An isoleucine on a strand near the N-terminus is the landmark of this site on our target, a bacterial ToxN/AbiQ family toxin from a type III toxin-antitoxin system. Every structure and outcome here comes from a prediction model, and none is measured.

Target sequence: MRTIKLEIRCHQERTISCPTFVGHFYIWSNLLKLEFFTVSDTYIQFLKKIDSKTPNNYAMGKPFVGVLFSIGEINYIAPLTSAKDKHKSIKNSNPAAFKIYDESDTSVEPKLISVVQLNNMIPVNNIVINKFDISIYDSKYQSLINKEINYIRTHSTLLISKANTLYDIVINKKVPALVNISCNFKDLEHGLSSYIPPA

Starting minibinder: NDDDDPFSPKNLAEADKALAKNLKIAVAQANEAIKIANEELKKTGDAEKSLEEAEAKVRQIFKDLGVKEDEHAKYRVYVEDDDQ

That isoleucine, target I4, lies against the binder's first helix, while a binder strand pairs with the target's strand. Each mutant is made from the parent sequence, meaning the best design so far, and compared with it.

Problem: What happens with K68→S, in the loop after the binder's second helix?

Solution: The edit is expected to help greatly, and it joins the parent sequence. Serine rests against target T165 as lysine did, and binder K63 gains a salt bridge to target D168. A short, uncharged side chain may let this region settle more comfortably.

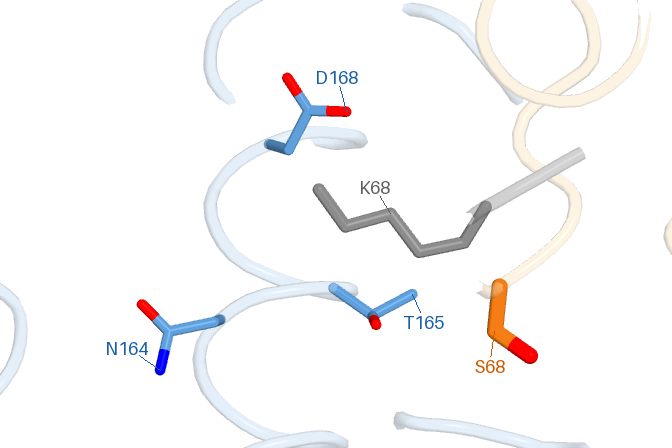
K68→S, with the old side chain gray, the new one orange, and target N164, T165 and D168 blue. Dashes in these pictures mark polar contacts in a single prediction; the discussion ignores those that don't recur across predictions.

Problem: What about E80→V, on the binder's strand?

Solution: No real change is predicted, so E80 stays. Both residues pair with the backbone of target T3 and lie against target K5. Main-chain hydrogen bonds need no particular side chain, which probably explains the tolerance.

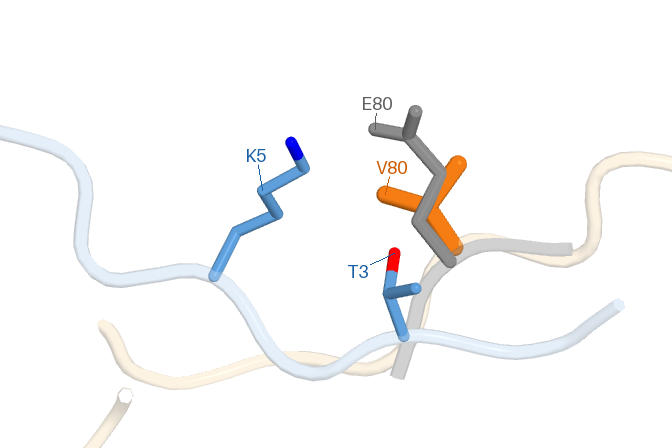
E80→V beside target T3 and K5.

Problem: How does A30→I fare in the first helix?

Solution: It comes out about level and is left behind. Alanine only grazes target L6, whereas isoleucine packs against it, but binder Y78 loses its hydrogen bond to target E7. Added hydrophobic contact need not bring a net gain.

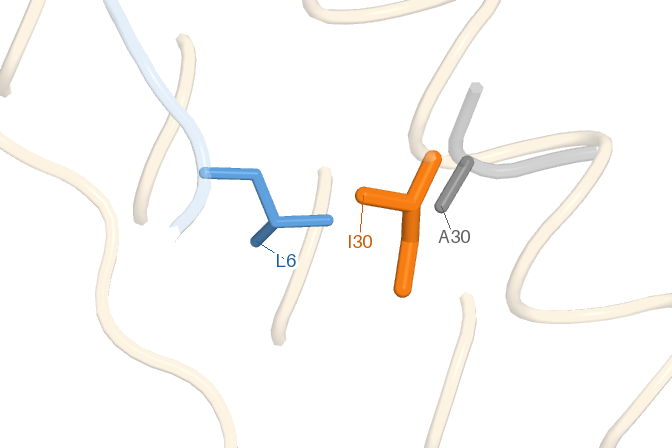
A30→I next to target L6.

Problem: What follows from N22→G + S68→E, in the first helix and the loop after the second?

Solution: Together they are expected to hurt badly. Glycine gives up light contact with target K174 and V175, glutamate scarcely reaches target T165, and binder K63 loses its salt bridge. Glycine can loosen a helix, and glutamate may be repelled by target D168, but we cannot separate the two.

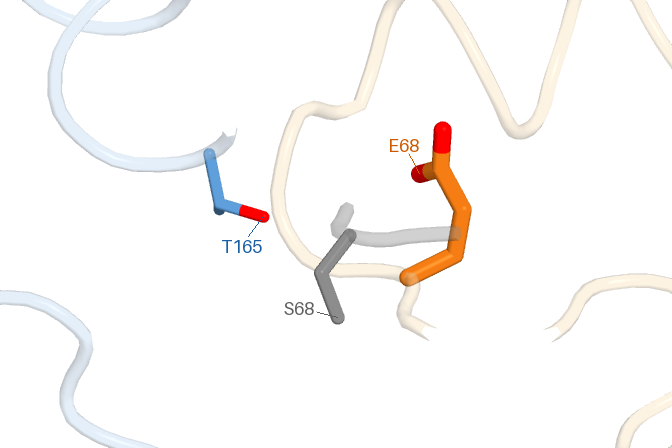
S68→E near target T165.

Problem: What does R76→W do on the strand?

Solution: We expect it to hurt. Arginine pairs with the backbone of target E7 and lies against target R9. Tryptophan meets target L6 instead, the binder shifts, and its I34, N38 and L41 all lose their packing with target I4. The bulky ring apparently does not fit the original arrangement.

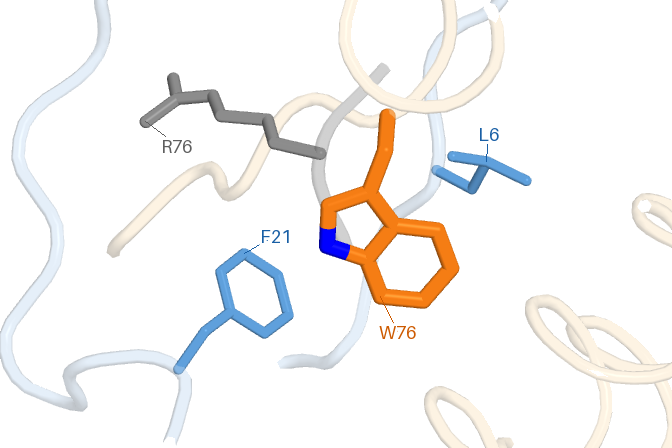
R76→W with target L6 and F21, the old binder overlaid on the new pose.

Problem: And G45→S + Y78→L, in the loop after the first helix and on the strand?

Solution: This mutant is expected to hurt severely. In the parent sequence, G45 brushes target R2, while Y78 pairs with the backbone of target K5, packs against K5 and E7, and hydrogen-bonds to E7. The mutant cannot be placed reliably on the target. Losing either tyrosine's contacts or glycine's flexibility could be responsible.

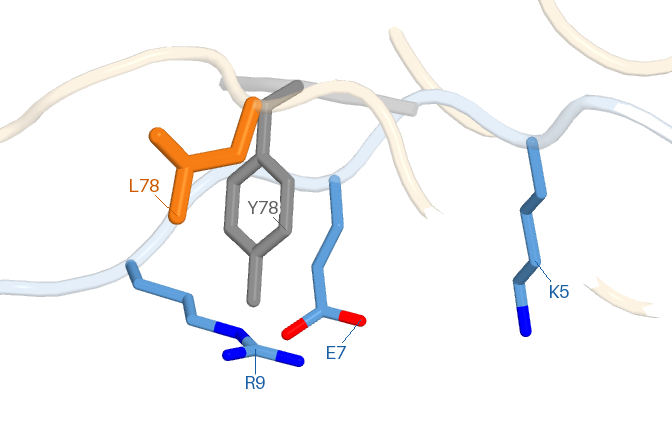
Y78→L with target K5, E7 and R9.

Problem: Does Y75→F, at the start of the strand, make a difference?

Solution: Hardly any is predicted, and tyrosine is retained. Phenylalanine keeps the contact with target I8 and adds target L6, suggesting that the hydroxyl is dispensable on this hydrophobic patch.

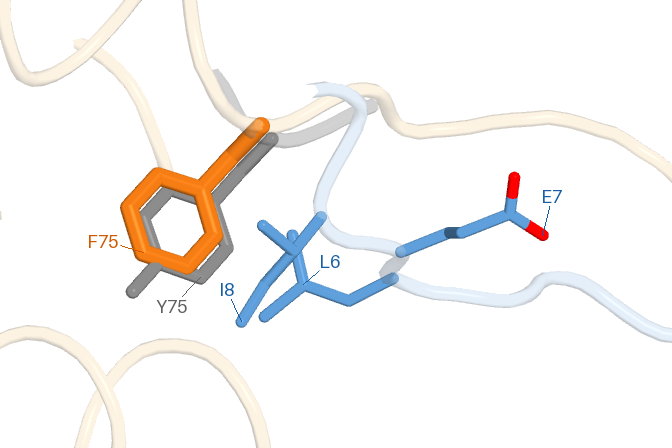
Y75→F beside target L6, E7 and I8.

Problem: What if a first-helix edit accompanies it, as A18→R + Y75→F?

Solution: The pair is expected to hurt a great deal. Phenylalanine again contacts target L6 and I8, while arginine presses against target P176, where alanine only skimmed V175 and A177. Since Y75→F alone is neutral, arginine is the likely cause, perhaps too long and charged for this nonpolar surface.

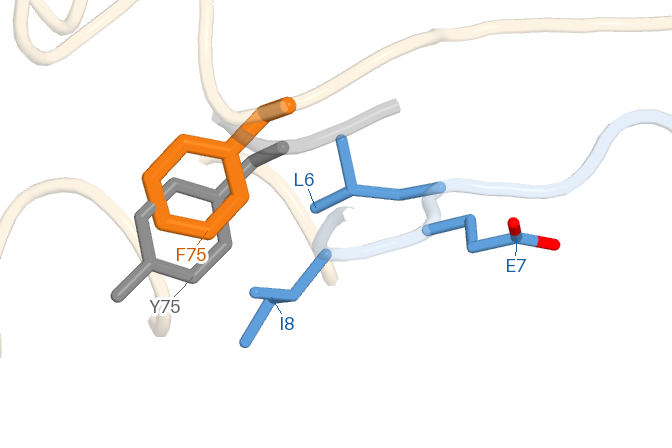
Y75→F in the double mutant, with target L6, E7 and I8.

Problem: How does A18→S compare?

Solution: It is expected neither to help nor to hurt, and is not kept. Serine skims target V175 and A177 as alanine does, so small size seems sufficient. Binder K63 loses its salt bridge to target D168 here, which suggests that bridge is not decisive.

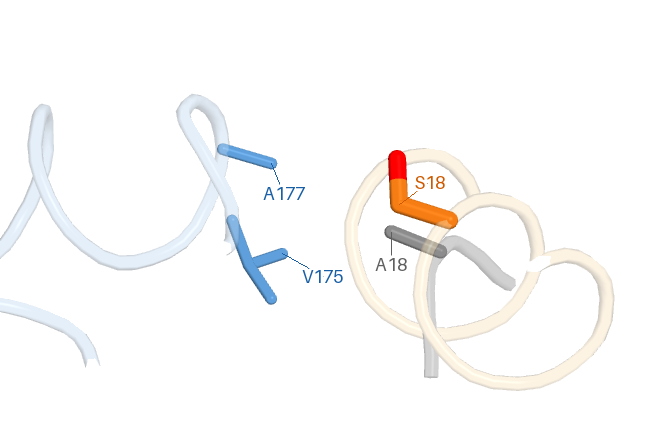
A18→S near target V175 and A177.

Problem: What comes of K63→W + A73→Y, in the second and third helices?

Solution: The prediction is essentially unchanged, and the parent sequence stands. Tryptophan trades the salt bridge with target D168 for packing and keeps the backbone hydrogen bond to target K174. Position 73 goes from a glancing contact with target R9 to a backbone hydrogen bond. The edits could each be neutral or could cancel.

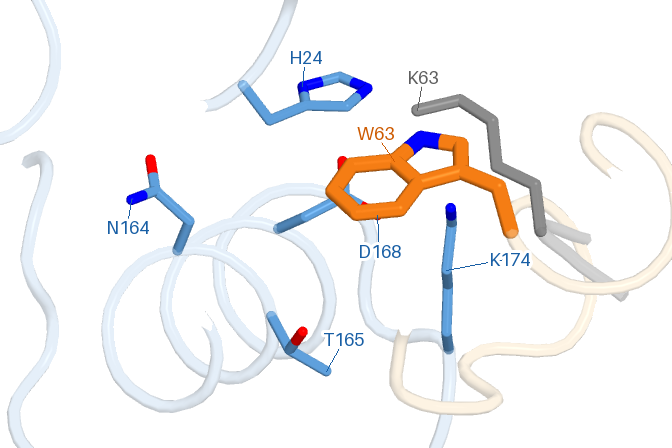
K63→W among target H24, N164, T165, D168 and K174.

Problem: Where does I34→N + D70→E, in the first and third helices, leave us?

Solution: The combination is expected to help, and both edits enter the parent sequence. Asparagine keeps isoleucine's contact with target I4 but gives up L6. Aspartate hardly reached target L158 and S161, whereas glutamate, one carbon longer, packs against the former and hydrogen-bonds to the latter. That reach is a plausible reason, though neither edit is tested alone.

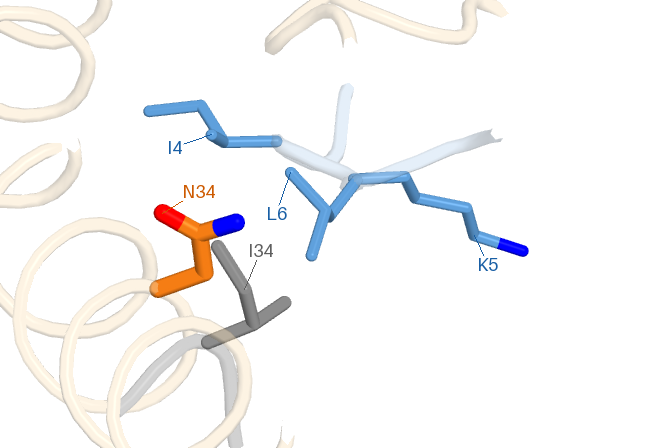
I34→N beside target I4, K5 and L6.

Problem: What should we make of S50→D, in the second helix?

Solution: It looks neutral and is set aside. Both side chains sit at the fringe of target I4, where the new charge presumably has little to act on.

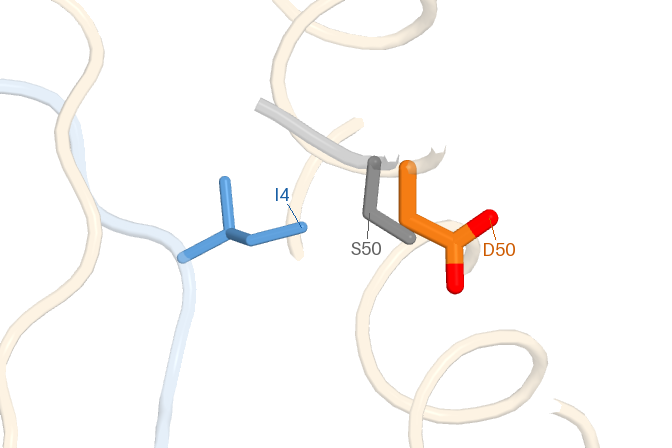
S50→D near target I4.

Problem: What is the effect of N22→E, in the first helix?

Solution: This edit is expected to hurt. Asparagine lightly touches target K174 and V175, while glutamate grazes only V175 and forms no salt bridge with the lysine. So small a change in contacts does not explain the result.

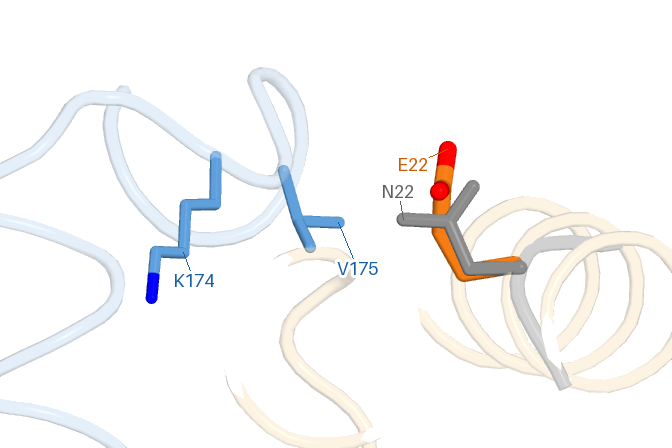
N22→E with target K174 and V175.

Problem: How does the strand take Y75→L?

Solution: Leucine is expected to hurt. It still contacts target L6 and I8, but the backbone hydrogen bond to target R9 disappears, as does binder A54's packing with target I4. Given that phenylalanine is tolerated, a flat aromatic ring may matter more than hydrophobicity alone.

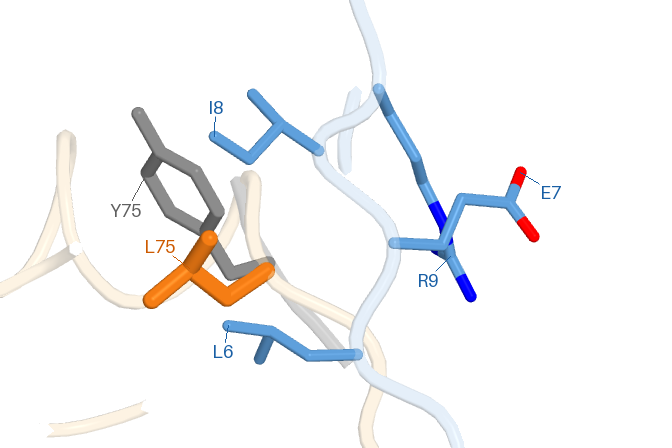
Y75→L alongside target L6, E7, I8 and R9.

Problem: What does A15→I bring to the first helix?

Solution: We expect it to help, and it is carried forward. Alanine contacts only target L178, whereas isoleucine also reaches target A177 and I181. The larger nonpolar side chain probably covers this hydrophobic helix face more fully, even though binder P6 loses contact with target N119.

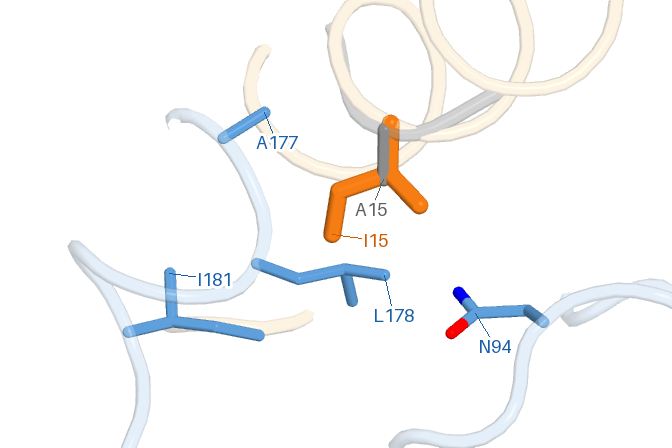
A15→I with target N94, A177, L178 and I181.

Problem: What results from N31→D + V77→D, in the first helix and the strand?

Solution: These edits are expected to hurt. N31 grazed target L6, and V77 grazed target I4, K5 and L6, but neither aspartate holds a lasting contact. The binder shifts, and its N38 loses a hydrogen bond to the backbone of target I4. Charge beside this nonpolar patch may be costly, though neither edit can be singled out.

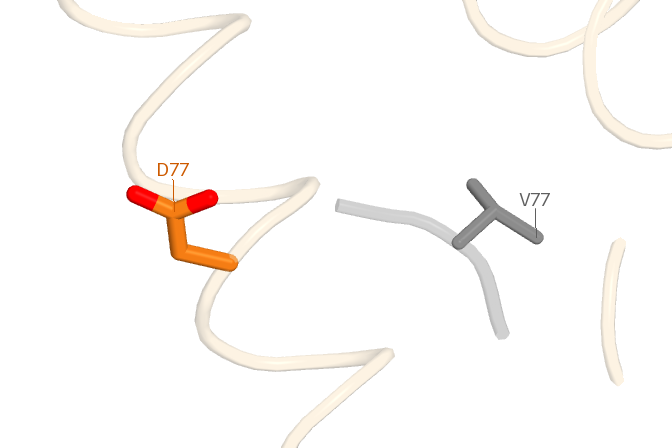
V77→D, with the old binder overlaid on the new pose and no target residue near enough to draw.

Problem: How does A37→L play out in the first helix?

Solution: No appreciable difference is expected, so alanine remains. Despite its size, leucine makes only the same marginal contact with target I4, and a new contact between binder K42 and target M1 brings no evident benefit.

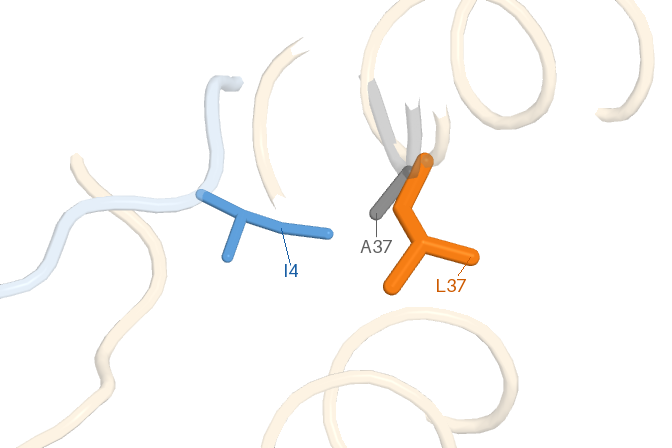
A37→L near target I4.

The best design overall carries A15→I + I34→N + K68→S + D70→E. Together these edits are expected to help greatly relative to the start, and the interface is predicted with confidence.

Final sequence: NDDDDPFSPKNLAEIDKALAKNLKIAVAQANEANKIANEELKKTGDAEKSLEEAEAKVRQIFKDLGVSEEEHAKYRVYVEDDDQ

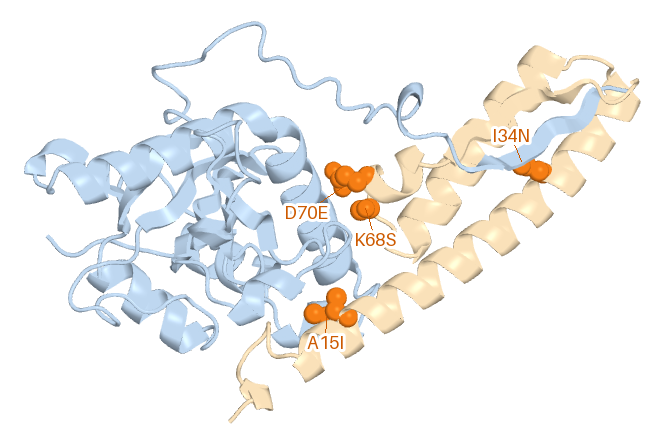
The final complex, with the target pale blue, the binder pale orange, and side chains that differ from the start as orange spheres.

So what does this target want? The predictions favor a binder whose residues 74 to 82 pair, backbone to backbone, with the target's N-terminal stretch. They favor an aromatic ring at binder position 75 against target L6 and I8, with R76 and Y78 retained, while position 80 accepts glutamate or valine. Binder N34, N38, L41 and A54 gather around target I4.

Elsewhere, binder F7 nestles among target H87, I90, A96, A97 and Q117, and a branched hydrophobic residue at binder position 15 suits target A177, L178 and I181. The models also favor small side chains at binder positions 18 and 68, asparagine at 22, and glutamate at 70 in company with asparagine at 34. They disfavor tryptophan at 76, leucine at 75, glutamate at 22 and probably arginine at 18, along with the pairs N22→G + S68→E, G45→S + Y78→L and N31→D + V77→D.